Scientist: Which surface does this minibinder cover? The target is a bacterial nuclear transport factor 2 family protein.

Target sequence: MTEDEARSFAADWIEAWNSHDLDRIMTHYAEDLVLVSPIAAQLLNDPAGIVRGKDSLREYFQKGLNAFPQLRFDLIEVMRGLSSIVLYYKNQKGTKSGEFMELNPQRKITRVVANYSA

The starting binder, 94 residues long: STPSERALDRLIAKLFVLIDDFYLPTAESKEEADRQDRASYRKLVALYKESRREYRRALKAGASPKTIRGFRNLLDAVLNLMALVAARIRAPAQ

Colleague: It covers a largely hydrophobic patch on the target's helices and reaches toward the neighboring strands. On the binder's first helix, Phe16 sits among target residues including Ile39, Leu43, Tyr60 and Phe68, while Asp20 and Asp21 form salt bridges with target Lys93. Every structure and outcome here is a prediction, not a measurement. Each mutant is compared with the parent, meaning the best binder so far.

Scientist: Does the Asp20→Ile mutant hold on to the target more tightly?

Colleague: Seemingly not; its predicted grip stays similar, so the parent stays. Isoleucine keeps the contact with target Phe68 and adds Ile39, but target Lys93 loses both this salt bridge and its backbone hydrogen bond with binder Leu24. The extra hydrophobic packing may offset those losses.

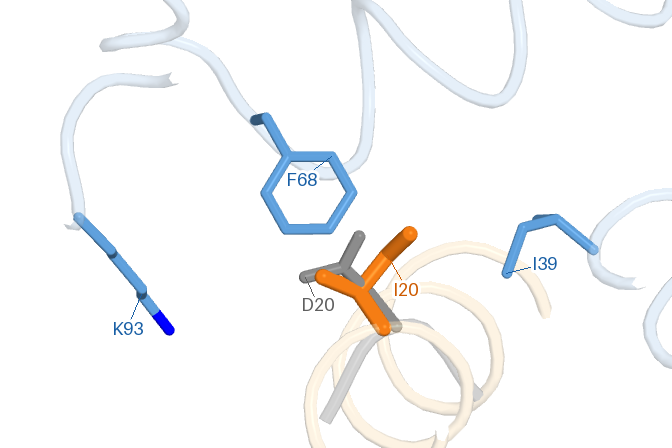
Asp20→Ile, with the old side chain in gray, the new one in orange, and target Ile39, Phe68 and Lys93 in blue. These views use one predicted model apiece and draw its polar contacts as dashes; only those that persist from model to model count as bonds in the text.

Scientist: Would ordering Phe16→Tyr + Asp20→Leu give me a better binder than I have now?

Colleague: No, a worse one is predicted. Tyr16 no longer touches target Tyr60, and binder Val17 leaves target Ala67. Leu20 packs much as isoleucine does, with the same bonds to target Lys93 missing, although binder Tyr23 gains a hydrogen bond to target Gln42. The added hydroxyl may fit the patch poorly, but neither edit is tested alone.

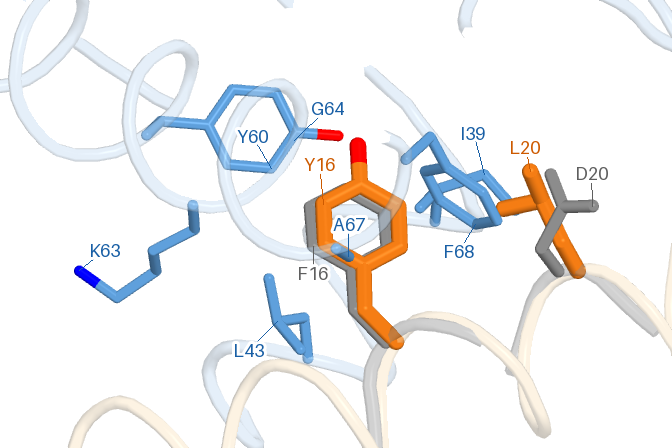
Phe16→Tyr + Asp20→Leu among target residues including Ile39, Tyr60, Ala67 and Phe68.

Scientist: Tighter or looser binding after Ile12→Gln?

Colleague: Neither, really, in the prediction, so Ile12 stays. This first-helix isoleucine rests against target Lys63, whereas glutamine only grazes Lys63 and Leu43. That packing seems to contribute little.

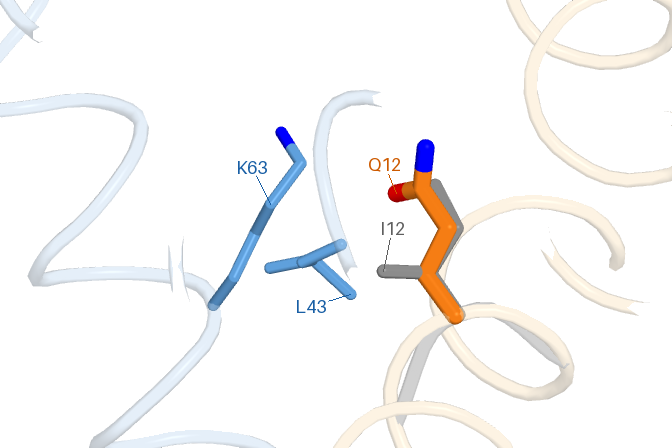
Ile12→Gln beside target Leu43 and Lys63.

Scientist: Does Leu84→Phe strengthen the hold?

Colleague: Seemingly not; the predicted grip loosens greatly. Leu84, on the binder's third helix, just brushes target Gln42, and with phenylalanine there the binder cannot be placed reliably. The ring might crowd its neighbors, but there are no contacts to confirm that.

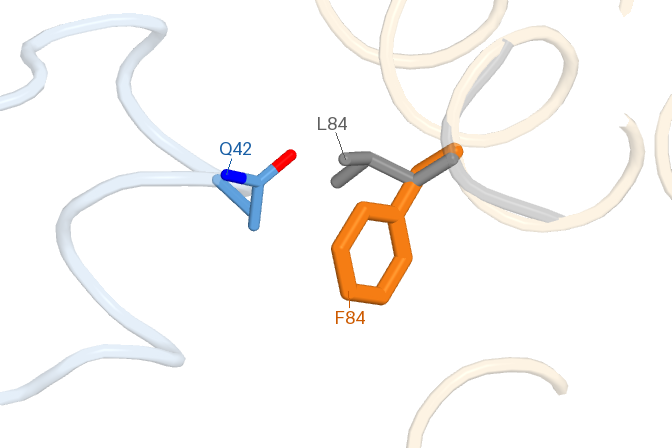
Leu84→Phe, overlaid on the parent's pose, near target Gln42.

Scientist: Would Phe16→Lys be a better binder to order?

Colleague: No, it is predicted to be far worse, with no dependable binding position. Phe16 normally lies against target Ile39, Leu43, Tyr60, Lys63, Gly64, Ala67 and Phe68. Lysine probably sacrifices that broad packing while bringing a charge into a site sheltered from water.

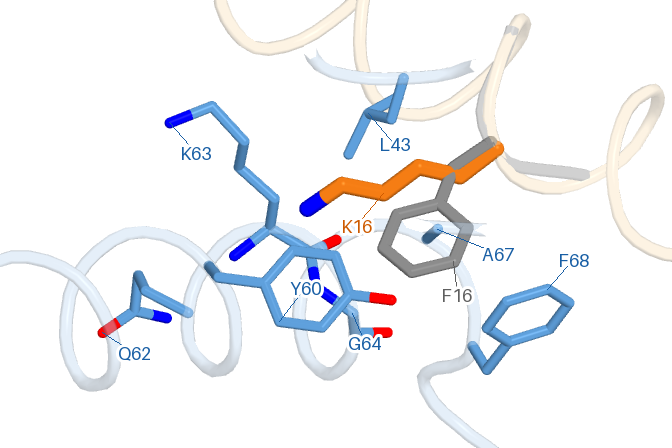
Phe16→Lys, overlaid on the parent's pose, with target residues including Leu43, Tyr60, Lys63 and Phe68.

Scientist: Tighter or looser after Leu24→Asn?

Colleague: Tighter, as modelled, and this becomes the parent. In the loop after the binder's first helix, asparagine keeps leucine's backbone hydrogen bond to target Lys93 and its packing against Thr95 and Tyr116. Elsewhere, binder Pro25 now meets target Ala118, and binder Leu84 settles onto target Gln42. A polar side chain may suit this more polar edge and let the binder seat better.

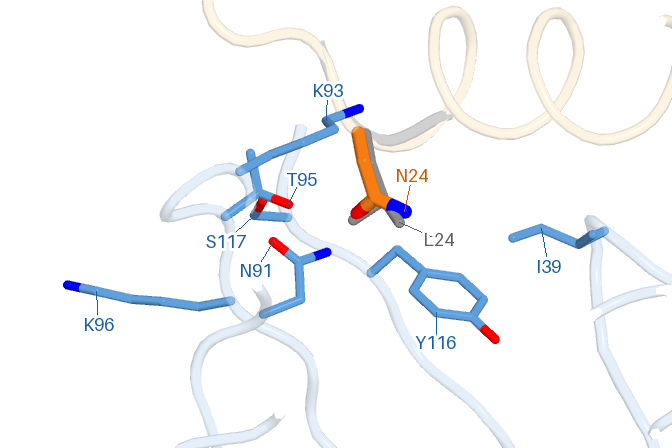
Leu24→Asn with target residues including Asn91, Lys93, Thr95 and Tyr116.

Scientist: Does the Ile12→Met + Asp20→Ser mutant hold on more tightly?

Colleague: Seemingly not; its computed grip loosens. Met12 reaches target Leu43 as well as Lys63. Ser20 still touches target Phe68 but cannot form the salt bridge, and target Lys93 also loses its backbone hydrogen bond with binder Asn24 and its contact with binder Thr26. Releasing that lysine is a plausible cause, though methionine could contribute.

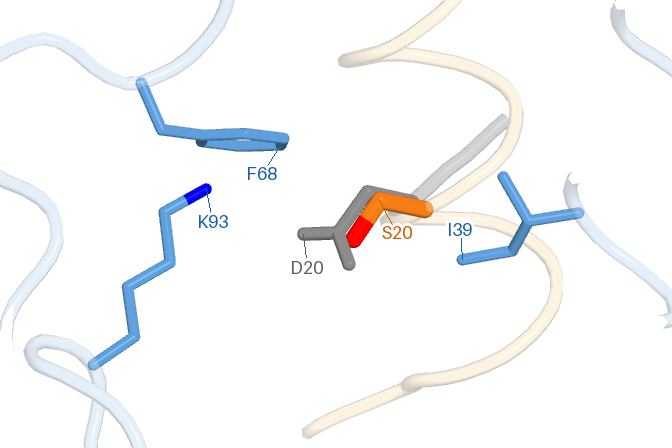
Asp20→Ser beside target Ile39, Phe68 and Lys93.

Scientist: Would ordering Leu15→Phe + Leu81→Phe give me a better binder?

Colleague: Yes, a better binder is predicted, and both edits join Asn24 in the parent. On the first helix, Phe15 keeps target Leu43 and adds Gln42. On the third, Phe81 lies against that same glutamine, which leucine only skims. Binder Ala77 gains target Asn45, while binder Thr26 and Leu84 lose their packing on target Lys93 and Gln42, respectively. The broader rings may cover this ridge better, but their contributions cannot be separated.

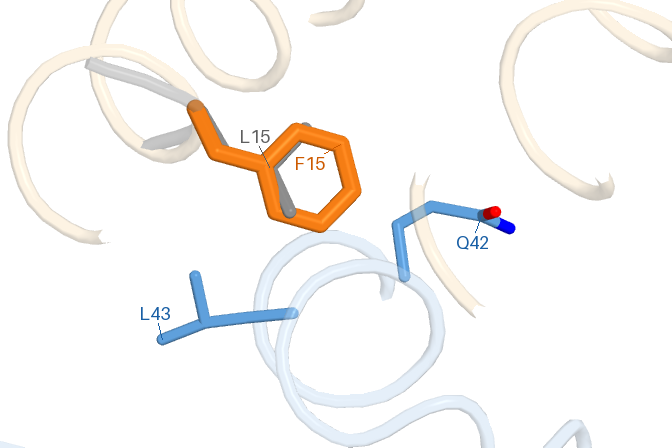
Leu15→Phe beside target Gln42 and Leu43.

Scientist: Tighter or looser binding after Asp76→Glu?

Colleague: Neither is expected, and the parent stays. Both acids, on the binder's third helix, scarcely reach target Asn45, so the extra length appears to add nothing.

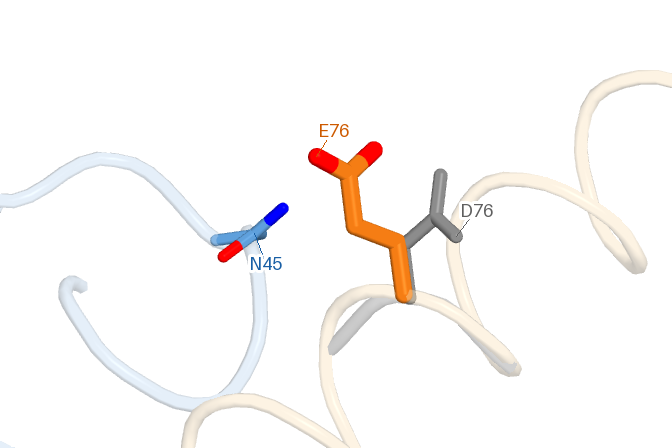
Asp76→Glu near target Asn45.

Scientist: Does Ile12→Val + Asp20→Asn give a firmer hold?

Colleague: Seemingly not; the modelled hold weakens. Val12 retains target Lys63 and Asn20 retains target Phe68, but the salt bridge to target Lys93 goes, along with binder Asn24's backbone hydrogen bond to it. Asparagine is shaped like aspartate, which suggests that the missing charge matters, although valine may share the blame.

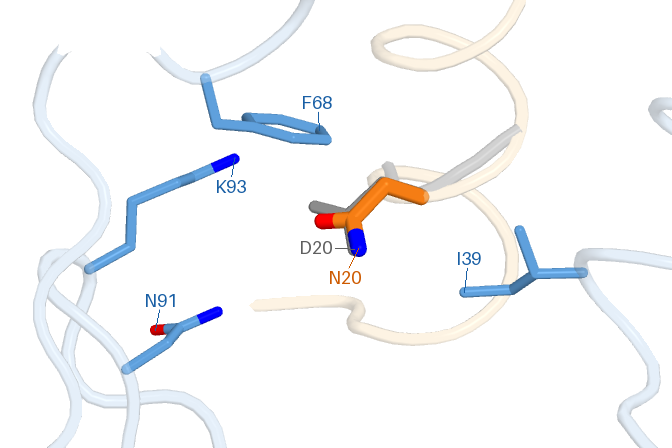
Asp20→Asn with target Ile39, Phe68, Asn91 and Lys93.

Scientist: Would I get a better binder from Asn24→Leu + Gln36→Glu?

Colleague: No, a much worse one, by prediction. The binder shifts, residue 24 loses its hold on target Lys93, Thr95 and Tyr116, and binder Phe15 leaves target Gln42. Position 36, on the binder's second helix, makes no lasting target contact before or after. Leucine does make the loop contacts in the starting design, so the reversion alone may not explain a loss this large.

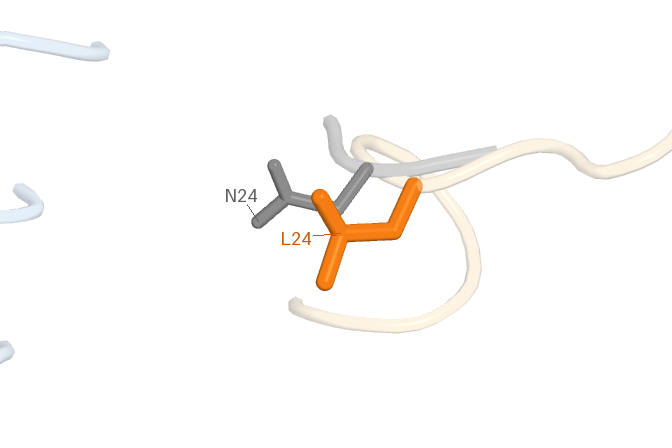
Asn24→Leu, with the parent overlaid on the mutant's pose and no target residue near enough to draw.

Scientist: Tighter or looser after Ala13→Gln + Leu84→Ile?

Colleague: Looser, as computed. Gln13, on the first helix, keeps target Ala67 and adds Asn66, while Ile84, like leucine, hardly meets target Gln42. Binder Asn24 gains a hydrogen bond to target Thr95, but binder Val17 loses target Ala67. These mixed changes do not clearly explain the decline.

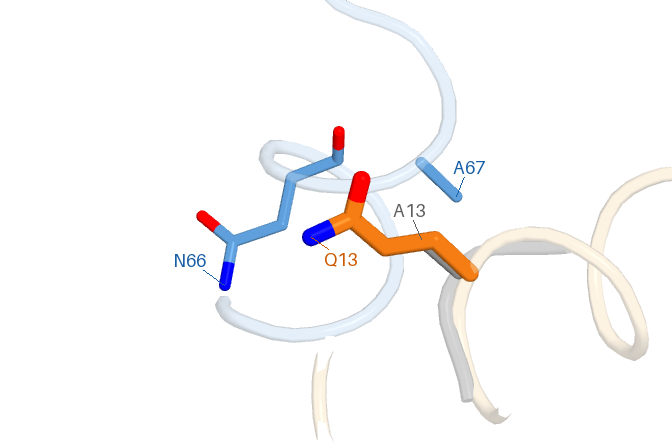
Ala13→Gln beside target Asn66 and Ala67.

Scientist: Does the Asn24→Gln mutant grip more tightly?

Colleague: Seemingly not; its predicted grip is similar, and Asn24 stays. Glutamine preserves the loop's contacts and adds hydrogen bonds to target Asn91, Thr95 and Ser97. Those may only repay the cost of shedding water and restraining a longer side chain.

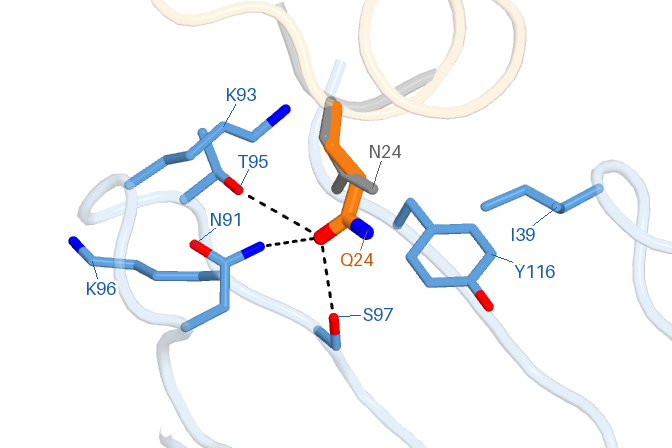
Asn24→Gln with target residues including Asn91, Lys93, Thr95, Ser97 and Tyr116.

Scientist: Would ordering Asp76→Ser improve on what I have?

Colleague: No, an equivalent binder is expected, so the parent is unchanged. Serine turns a glancing contact with target Asn45 into a hydrogen bond, but at the rim, where water competes, that is probably worth little.

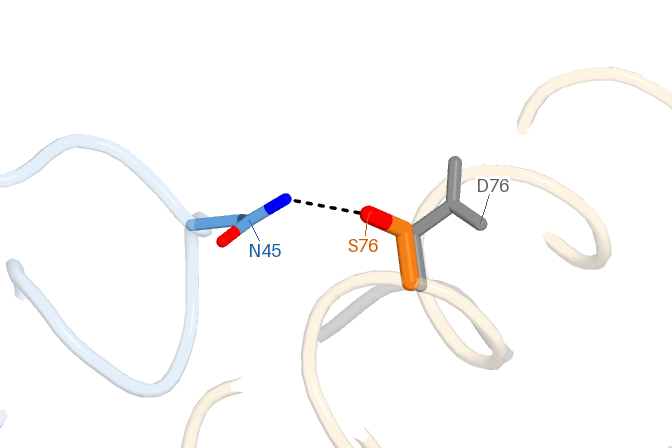
Asp76→Ser near target Asn45.

Scientist: Tighter or looser binding after Ala13→Arg + Leu84→Glu?

Colleague: Far looser, in the prediction, with no trustworthy bound arrangement. The parent's small Ala13 sits against target Ala67, and its Leu84 lies at the fringe of target Gln42. Arginine might be too bulky, or glutamate might disturb the binder's own packing; no contacts are available to decide.

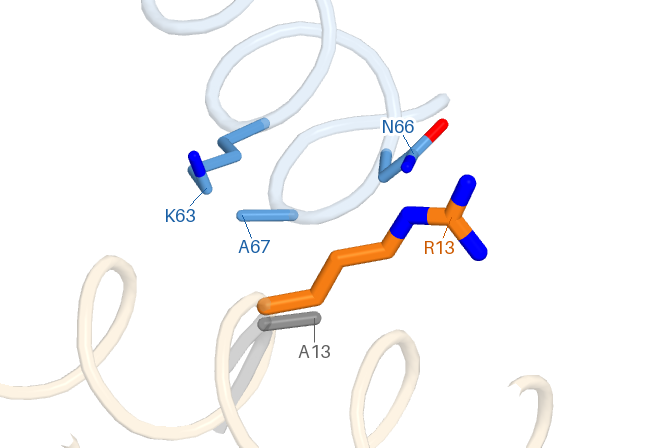
Ala13→Arg, overlaid on the parent's pose, with target Lys63, Asn66 and Ala67.

Scientist: Does the Phe15→Tyr + Asp21→Glu mutant hold the target more firmly?

Colleague: Seemingly not; its modelled grip loosens sharply, and its placement is uncertain. In the parent, Phe15 covers target Gln42 and Leu43, and Asp21 pairs with target Lys93. Both edits look conservative, so one or both sites may need a precise fit.

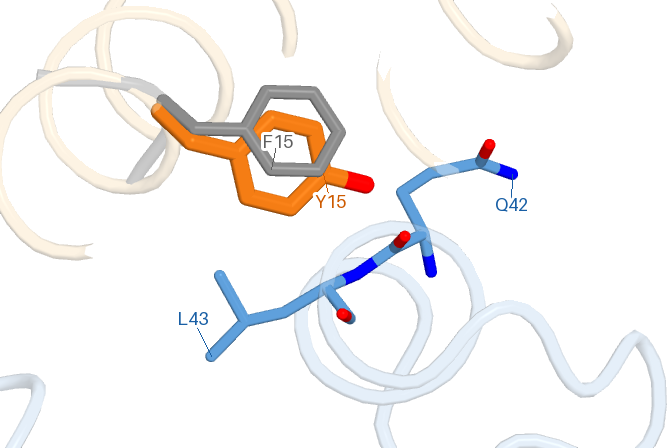
Phe15→Tyr, overlaid on the parent's pose, beside target Gln42 and Leu43.

Scientist: Would Phe16→Arg + Ala77→Ser give me a better binder?

Colleague: No, a far worse one is predicted, with no convincing docked position. The edits replace the ring in the hydrophobic patch and the alanine against target Asn45. The result resembles Phe16→Lys, making a charge at binder position 16 the likelier cause, though serine's effect is not isolated.

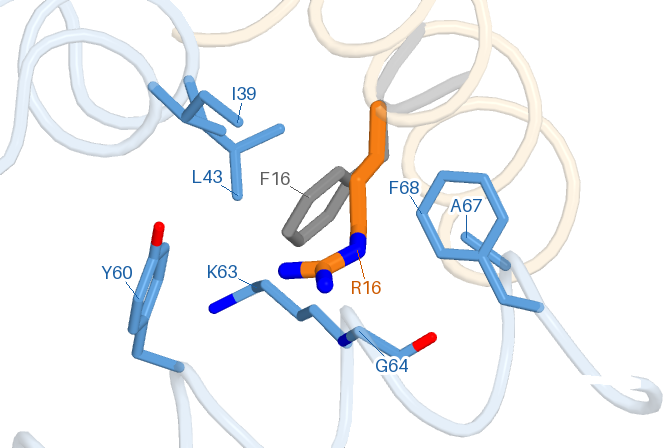
Phe16→Arg, overlaid on the parent's pose, among target residues including Ile39, Leu43, Tyr60 and Phe68.

Scientist: Which design is best overall?

Colleague: The one carrying Leu15→Phe + Leu24→Asn + Leu81→Phe. It is predicted to be far better than the starting binder, with a confidently modelled interface.

Its sequence: STPSERALDRLIAKFFVLIDDFYNPTAESKEEADRQDRASYRKLVALYKESRREYRRALKAGASPKTIRGFRNLLDAVLNFMALVAARIRAPAQ

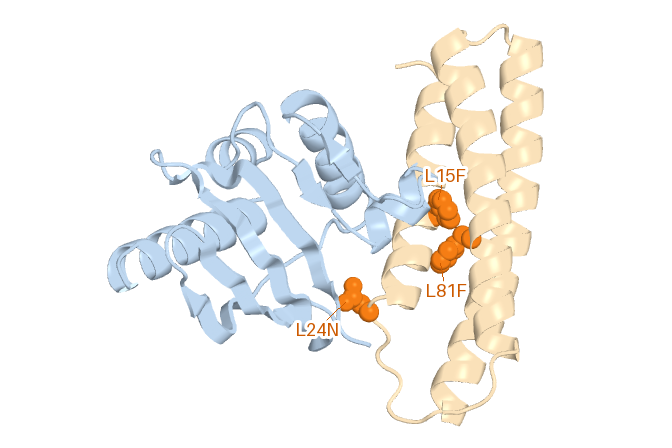
The whole final complex, with the target in pale blue, the binder in pale orange, and binder Phe15, Asn24 and Phe81 as orange spheres.

Scientist: So what does this target want from a binder?

Colleague: The predictions favor a hydrophobic helix face centered on binder Phe16, covering target Ile39, Leu43, Tyr60, Ala67 and Phe68. Binder Ala13, Val17, Ile19 and Tyr23 extend that face, though the latter three are never varied. Around target Gln42, they favor binder Phe15 and Phe81 as a pair, with binder Ala77 and Asn80 meeting target Asn45 nearby.

At the polar edge, they favor an amide, asparagine or glutamine, at binder position 24, and keeping binder Asp20 and Asp21 beside target Lys93. Isoleucine is an even trade at position 20, perhaps because packing replaces the salt bridge, while mutants with serine, asparagine or leucine there fare worse, each alongside another edit.

The predictions argue against a positive charge at binder position 16 and phenylalanine at 84. From paired edits only, they also caution against tyrosine at 15 or 16 and long side chains at 13. Extra hydrogen bonds from binder positions 24 and 76 bring no predicted gain in binding.